The surface this nanobody covers on its target, a bacterial GrpB family protein, is made of loops, a short stretch of strand and neighbouring helices, with aromatic side chains lying among charged ones.

Target: MAELFHLRDVPRAQLDAERDRVLARLRSALPPAADAREVGSTAIPTLPGKGDLDLLVRAPAPAFDATRAALDALFPRDPQQLSCADYQGYRVPSPLGLDIAIQLTVLDGRWDDFLPFLDALRTDPDLLARYAALKRAWDGRPMDAYREAKAAFIRAALAAQRARRSADQRPSRSRRSPQTGPSSAAST

Starting nanobody: QVQLVESGGGSVQAGGSLRLSCAASGSIFSLPLMGWYRQAPGKQRELVAAIMTDGETNYADFVKGRFTISRDNAKNTVYLQMNSLKPEDTAVYYCKAIYTEGYSPLTQVHYWGQGTQVTVSS

This is the structural model for those sequences.
Amino acid sequence: MAELFHLRDVPRAQLDAERDRVLARLRSALPPAADAREVGSTAIPTLPGKGDLDLLVRAPAPAFDATRAALDALFPRDPQQLSCADYQGYRVPSPLGLDIAIQLTVLDGRWDDFLPFLDALRTDPDLLARYAALKRAWDGRPMDAYREAKAAFIRAALAAQRARRSADQRPSRSRRSPQTGPSSAAST
Amino acid sequence: QVQLVESGGGSVQAGGSLRLSCAASGSIFSLPLMGWYRQAPGKQRELVAAIMTDGETNYADFVKGRFTISRDNAKNTVYLQMNSLKPEDTAVYYCKAIYTEGYSPLTQVHYWGQGTQVTVSS
């Protein structure tokens, strides 16, 4: 039987309690160079979702193997997630029955794309509204098809954000001053 | 949509060899993982072998040394060379691929082939 996507309204206090419990455990066990934080739909208060708690652990390349070894000692690997030399997914048991996942990636590595997407949602109200609408339109529908629609949406959002970030990094003369000097090449 | 087309299954005597192929087609920009799973009657589907775009491999313990996975990234095709086949290798073999965009785990989509029968007779 095909799995269905369901929106769930999990109280913020439950998500916060489980996030804080798991983050405290991570901070006591992971190398200091590793960063751990909440990501995914629950990281944006107005965004509907499955009520899953997603945590991102980012480690510099020199600390990645030690960070992975520490996570392996704490939690089971998720066999349904990507697993390779520079990425590992985990499932975290929850006394509250929440679905909790950890994704481990190399800082600035090829899999380190969670925060750019969160930034896009936080800085573009129209994008956020469209993403929320997509999730509502898929409620009760097949999960695999939802994942395809979500992937296409995220791809477009990340491509658009990369274009905007490149434009914002051009030589600035204020926010959009008309005085662009002769040396204001697109290179900066 | 990614479509996976398997070939190379069939019947062989114990000790024999088969080579499975799985070609991915459709709107394909990044398939970081391709691989093979199998399911015997009454059993759960289990990993056989997987390979990443950079060549990193992962083999199930029960097939190491007998099977070799490889891929041709230009063709988006994965191969499983199965040697020294045993009757317990009899199963339906499924190709699997993971699509991502920009290598983001947020965009993972899992694709499965229809399966190809492998039968190893004693």

Nothing here was measured in a laboratory: every structure and outcome is computed. Residues are numbered sequentially along each chain, without an antibody numbering scheme. Each trial mutates the template, the best nanobody so far.

What happens with Phe29Leu in CDR1 and Tyr103Lys/Leu106Tyr in CDR3?

Prediction: The trio is expected to reduce affinity. Phe29 has no steady partner, but Tyr103 rests against the target's Arg110 and Trp111, and Leu106 against its Phe114, Phe117 and Ile154. The variant cannot be placed reliably. Lysine might repel the arginine, and tyrosine might crowd the hydrophobic patch.

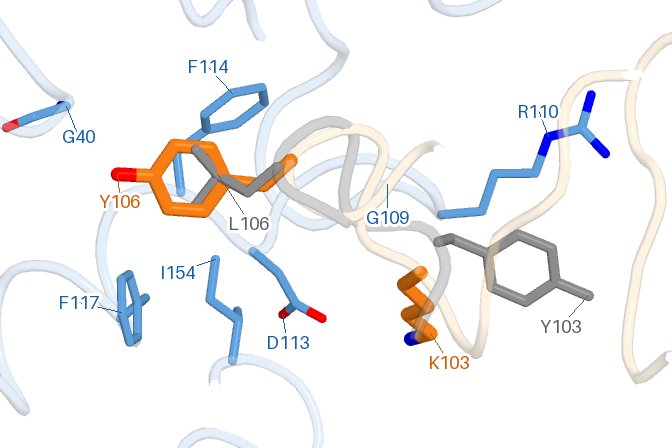
Leu106Tyr and Tyr103Lys near the target's Arg110, Phe114, Phe117 and Ile154, with old side chains gray, new ones orange and target residues blue. In every panel, a dashed line is a polar contact in that particular model; the text follows the consensus of the predictions, so the two can differ.

What does Pro105Val do in CDR3?

Prediction: This mutation is expected to enhance affinity, and it enters the template. Valine meets the same target residues as proline: Tyr87, Trp111 and Phe114. The contacts leave the gain unexplained, though a branched side chain or freer backbone may suit this aromatic cluster.

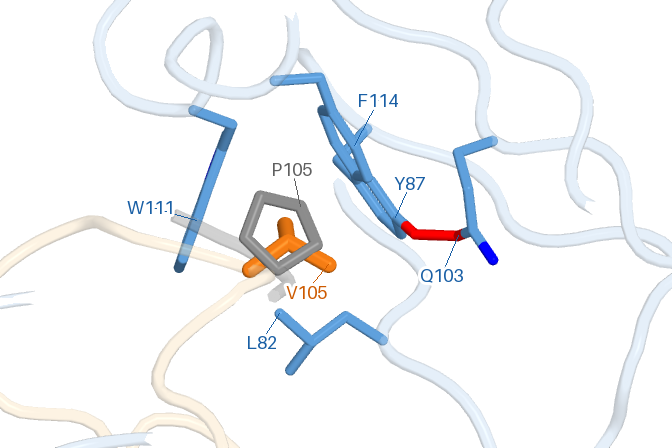
Pro105Val beside the target's Tyr87, Trp111 and Phe114.

How does Met52Phe in CDR2 fare with Lys96Asn/Gln108Asn in CDR3?

Prediction: Affinity is expected to fall sharply. In the template, Met52 lies against the target's Leu82 and Cys84, while Lys96 hydrogen-bonds to the target's Gln80 backbone and Gln108 to its Gln81. No dependable binding mode emerges. A rigid ring may fit this loop poorly, or the shorter asparagines may fall short of it.

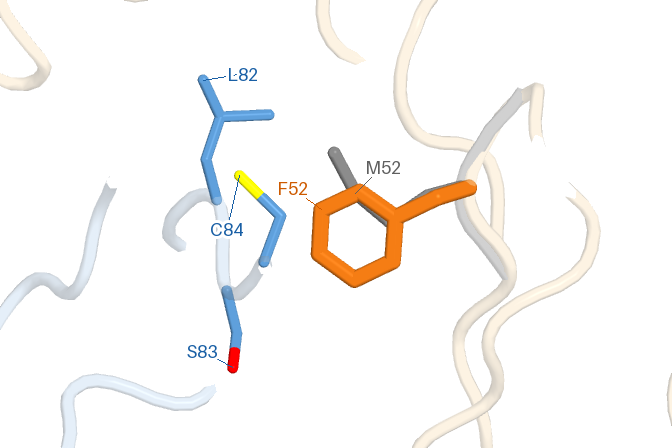
Met52Phe, overlaid on the template's pose, near the target's Leu82, Ser83 and Cys84.

What follows from Pro32Val in CDR1 with Glu101Tyr/Gly102Met in CDR3?

Prediction: Together they are expected to enhance affinity, and all are carried forward. Tyr101 gives up glutamate's salt bridge to the target's Arg155 but lies along its Arg155, Leu158 and Ala159. Met102 reaches the target's Arg162, where glycine had no steady contact. Val32 keeps the target's Trp111 but loses Leu82, and the binder's Asp54 and Glu56 gain salt bridges to the target's Arg110. Broader coverage of the helix plausibly helps, though no mutation is isolated.

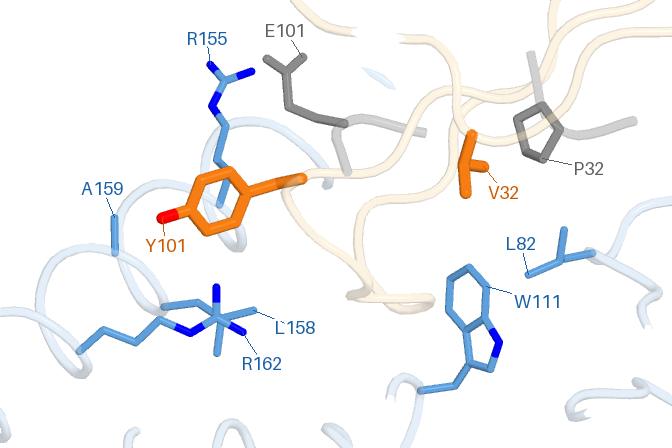
Glu101Tyr and Pro32Val with the target's Leu82, Trp111, Arg155, Leu158 and Ala159.

What about Tyr101Arg/Met102Asp/Val105Ile, all in CDR3?

Prediction: Reduced affinity is expected. Arg101 brings its positive charge close to the target's Arg155, and Asp102 only grazes that residue, abandoning Arg162. Ile105 keeps valine's partners and adds the target's Leu82, but the nanobody shifts and its salt bridges to the target's Arg110 disappear. Repulsion and lost helix coverage are likely contributors.

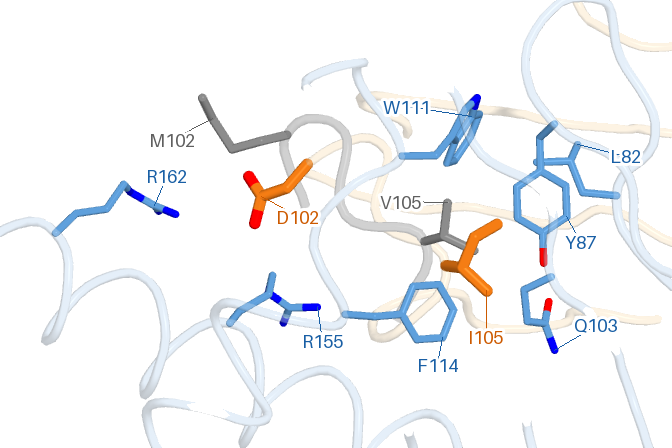
Val105Ile and Met102Asp with the target's Tyr87, Trp111, Phe114, Arg155 and Arg162.

How does Asp54Glu in CDR2 combine with Tyr99Leu/Tyr103Asp in CDR3?

Prediction: The combination is expected to reduce affinity. Glu54 preserves the salt bridge to the target's Arg110, but Leu99 loses tyrosine's hydrogen bond to its Arg155. Asp103 merely brushes the target's Arg110, Trp111 and Asp113. As with lysine earlier, a charged side chain seems a poor substitute for the ring at 103.

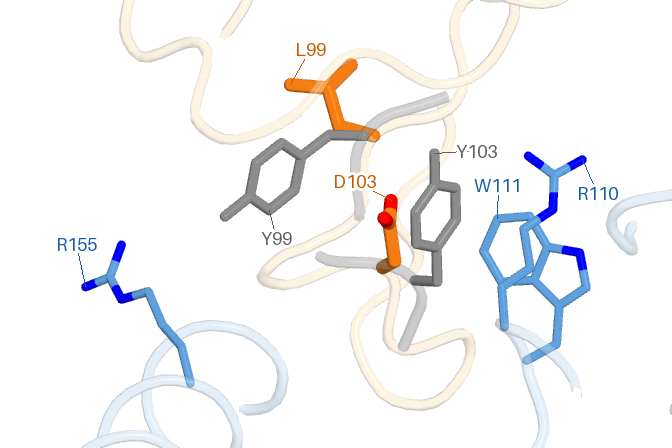
Tyr103Asp and Tyr99Leu near the target's Arg110, Trp111 and Arg155.

What comes of Glu56Ala in CDR2 with Leu106Phe/His110Ile in CDR3?

Prediction: A large reduction in affinity is expected, and the complex is too uncertain to read. Alanine removes the carboxylate with which Glu56 pairs with the target's Arg110. Isoleucine lacks the polar ring of the binder's His110, which hydrogen-bonds to the target's Gln80 backbone. Phenylalanine, like tyrosine, may be too bulky for Leu106's hydrophobic seat.

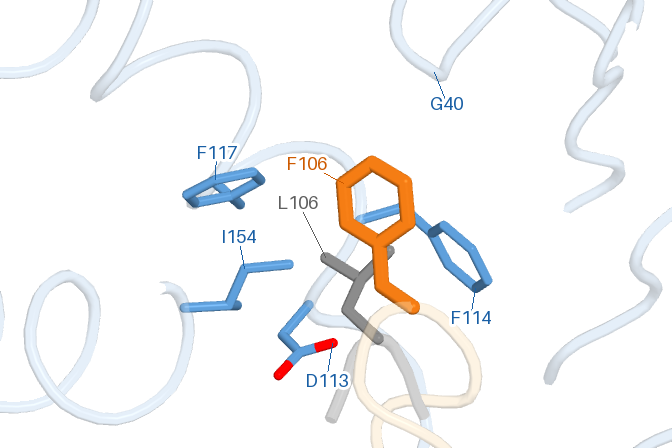
Leu106Phe among the target's Asp113, Phe114, Phe117 and Ile154.

Where does Tyr99Phe/Tyr101Arg/Val109Ile in CDR3 lead?

Prediction: These mutations are expected to reduce affinity greatly. Phe99 lacks the hydroxyl available for bonding to the target's Arg155, and Arg101 again risks repelling that arginine. Ile109 enlarges a valine that touches the target's Glu148. Without a trustworthy model of the complex, these explanations remain tentative.

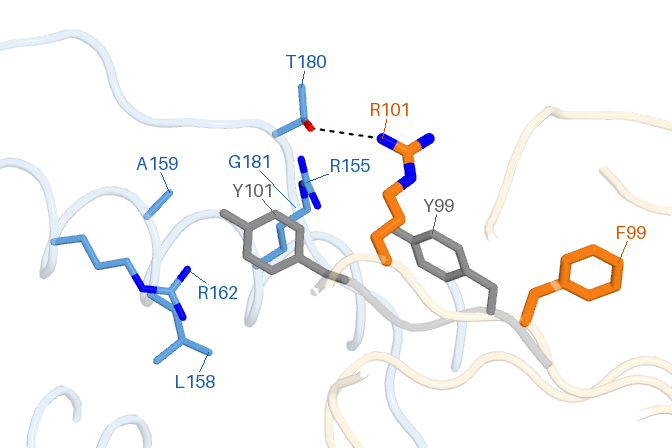
Tyr101Arg and Tyr99Phe near the target's Arg155, Leu158 and Ala159.

What is the effect of Glu56Asp in CDR2 with Tyr99Leu/His110Lys in CDR3?

Prediction: Affinity is expected to drop. The shorter Asp56 loses the salt bridge to the target's Arg110 and the hydrogen bond to its Ala85 backbone. Leu99 again finds no steady partner. The binder's Lys110 still bonds to the target's Gln80 backbone but lacks histidine's snug contact with Gln80 and Gln81. Keeping the charge at 56 apparently cannot replace reach.

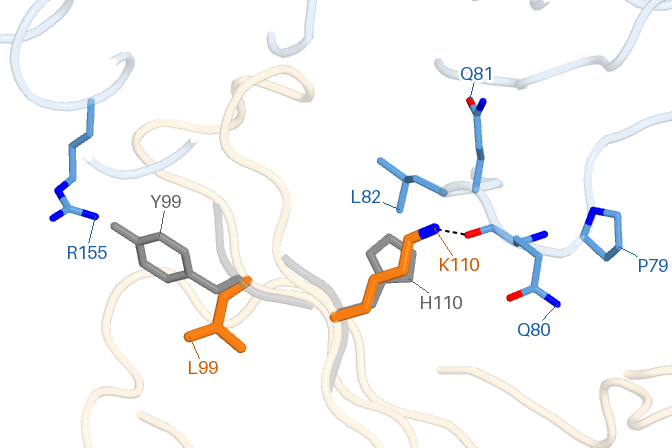
His110Lys and Tyr99Leu with the target's Gln80, Gln81 and Arg155.

What does Ser104His do in CDR3?

Prediction: On its own, it is expected to reduce affinity. Histidine keeps serine's hydrogen bond to the target's Asp113 and even reaches its Leu158. However, the binder's Tyr99 loses the target's Arg155, Tyr101 loses Ala159, and Met52 loses Trp111. The larger side chain probably nudges its neighbours out of place.

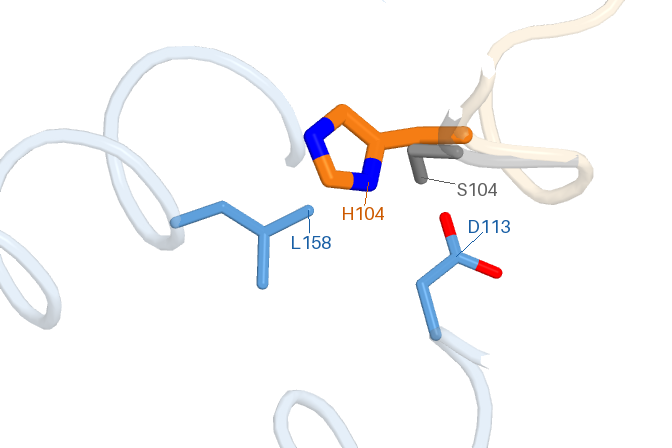
Ser104His beside the target's Asp113 and Leu158.

How does Ile98Leu/Ser104Gly/Thr107Asn in CDR3 turn out?

Prediction: Expected affinity is much reduced, with no credible placement on the target. In the template, Ile98 touches the target's Leu82, and Thr107 sits against its Ala151, Ile154 and Arg155. Glycine removes the hydroxyl Ser104 can offer the target's Asp113 and may loosen the loop, while asparagine may be too large and polar against the helix.

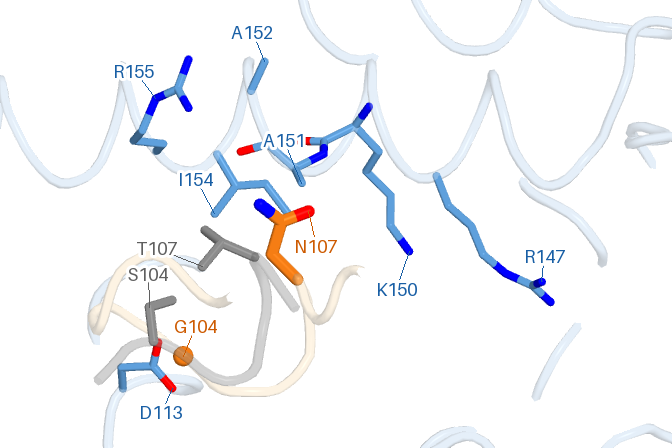
Thr107Asn and Ser104Gly, overlaid on the template's pose, near the target's Asp113, Ala151, Ile154 and Arg155.

And Ile98Thr alone, in CDR3?

Prediction: Enhanced affinity is expected, so threonine joins the template. It only skims the target's Leu82, which isoleucine pressed against. Meanwhile the binder's Tyr37 gains contact with the target's Pro79, and Lys96 hydrogen-bonds to the target backbone at Pro79 and Gln81. A smaller residue may let this loop settle closer.

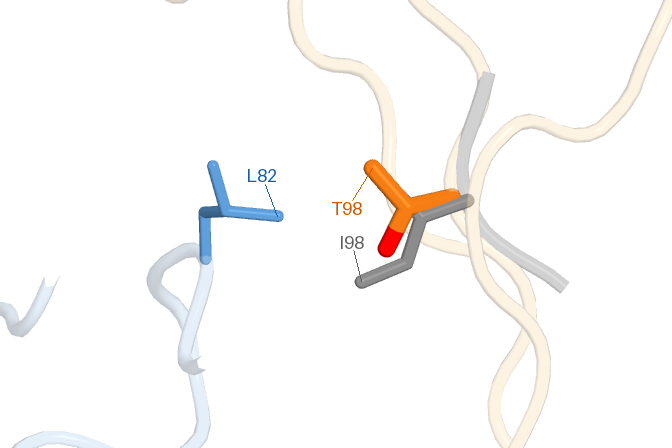
Ile98Thr next to the target's Leu82.

What results from Ser30Gly in CDR1 with Thr107Ala/Gln108Ala in CDR3?

Prediction: This set is expected to enhance affinity and is kept. Position 30 has no steady contact either way. Ala107 retains the target's Ile154 and Arg155, while Ala108 surrenders hydrogen bonds to its Gln81 and Leu82. The binder's Leu106 gains a backbone hydrogen bond to the target's Asp113, and framework Arg45 meets the target's Pro79. Trimmed side chains may allow closer seating, though the credit cannot be divided.

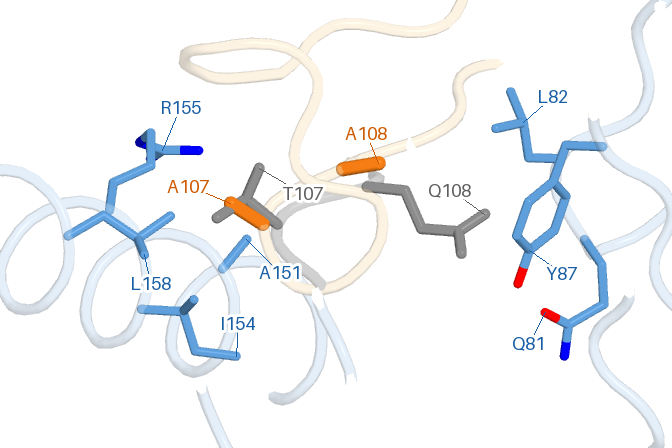
Thr107Ala and Gln108Ala with the target's Gln81, Leu82, Ala151, Ile154 and Arg155.

What about Val32Ile, Glu56Gln and Leu106Val, spread over CDR1, CDR2 and CDR3 respectively?

Prediction: Affinity is expected to stay about the same, and the template stands. Ile32 contacts the target's Trp111 more fully. Gln56 trades the salt bridge to the target's Arg110 for a hydrogen bond and removes a like charge near its Asp86. Val106 keeps leucine's hydrophobic partners but loses the backbone bond to the target's Asp113. Gains and losses may cancel.

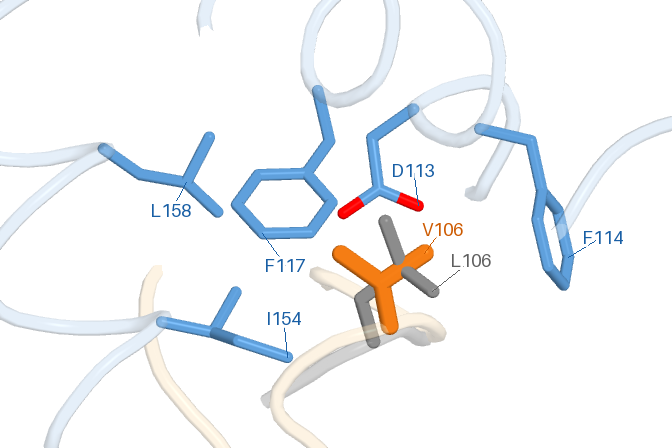
Leu106Val among the target's Asp113, Phe114, Phe117 and Ile154.

How does Glu56Leu in CDR2 fare with Ser104Arg/Tyr111Leu in CDR3?

Prediction: Affinity is expected to suffer a large reduction, and the modelled pose is unreliable. Leu56 offers the target's Arg110 no polar partner, and leucine cannot replace the hydrogen bond from the binder's Tyr111 to the target's Glu148. Arginine complements the target's Asp113 in charge but probably overfills serine's place.

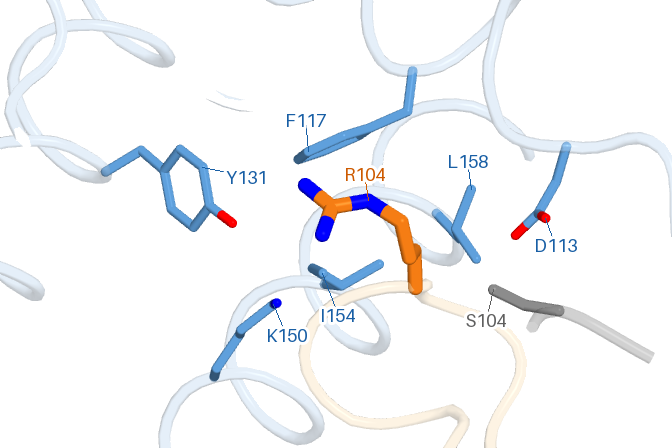
Ser104Arg, overlaid on the template's pose, near the target's Asp113, Phe117, Ile154 and Leu158.

The best design overall carries Ser30Gly/Pro32Val/Ile98Thr/Glu101Tyr/Gly102Met/Pro105Val/Thr107Ala/Gln108Ala. It has a confidently modelled interface and is predicted to bind far better than the starting nanobody.

Final nanobody: QVQLVESGGGSVQAGGSLRLSCAASGSIFGLVLMGWYRQAPGKQRELVAAIMTDGETNYADFVKGRFTISRDNAKNTVYLQMNSLKPEDTAVYYCKATYTYMYSVLAAVHYWGQGTQVTVSS

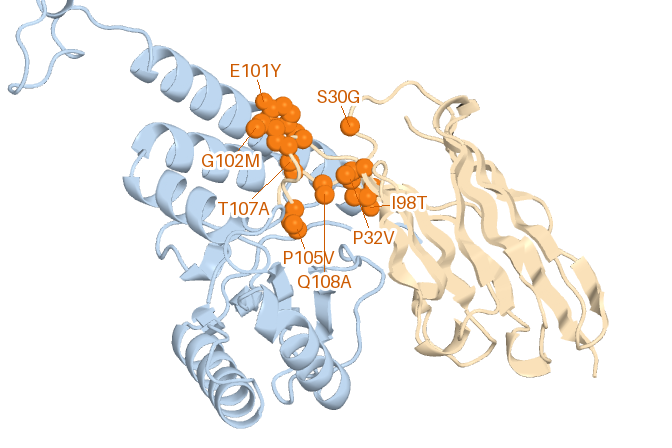
The whole final complex, with the target pale blue, the binder pale orange and side chains that differ from the start as orange spheres.

What does this target want from a binder?

The predictions favor a compact aliphatic CDR3 tip: valine at 105 against the target's Tyr87, Trp111 and Phe114, and leucine or perhaps valine at 106 against its Phe114, Phe117 and Ile154. Around the tip, they favor small residues: serine at 104 for the target's Asp113, threonine at 98, and alanines at 107 and 108.

The binder's Tyr101 and Met102 cover the target helix from Arg155 to Arg162. The target's Arg110 suits tyrosine at binder position 103, an acid at 54, and a long polar residue, glutamate or glutamine, at 56. The binder's Lys96 and framework hold the target loop around Pro79.

The predictions argue against enlarging 104, rings at 106, arginine at 101, and replacing Tyr99 or Tyr103. Only the effects at 98, 104 and 105 were seen with single mutations, so the other preferences are less certain.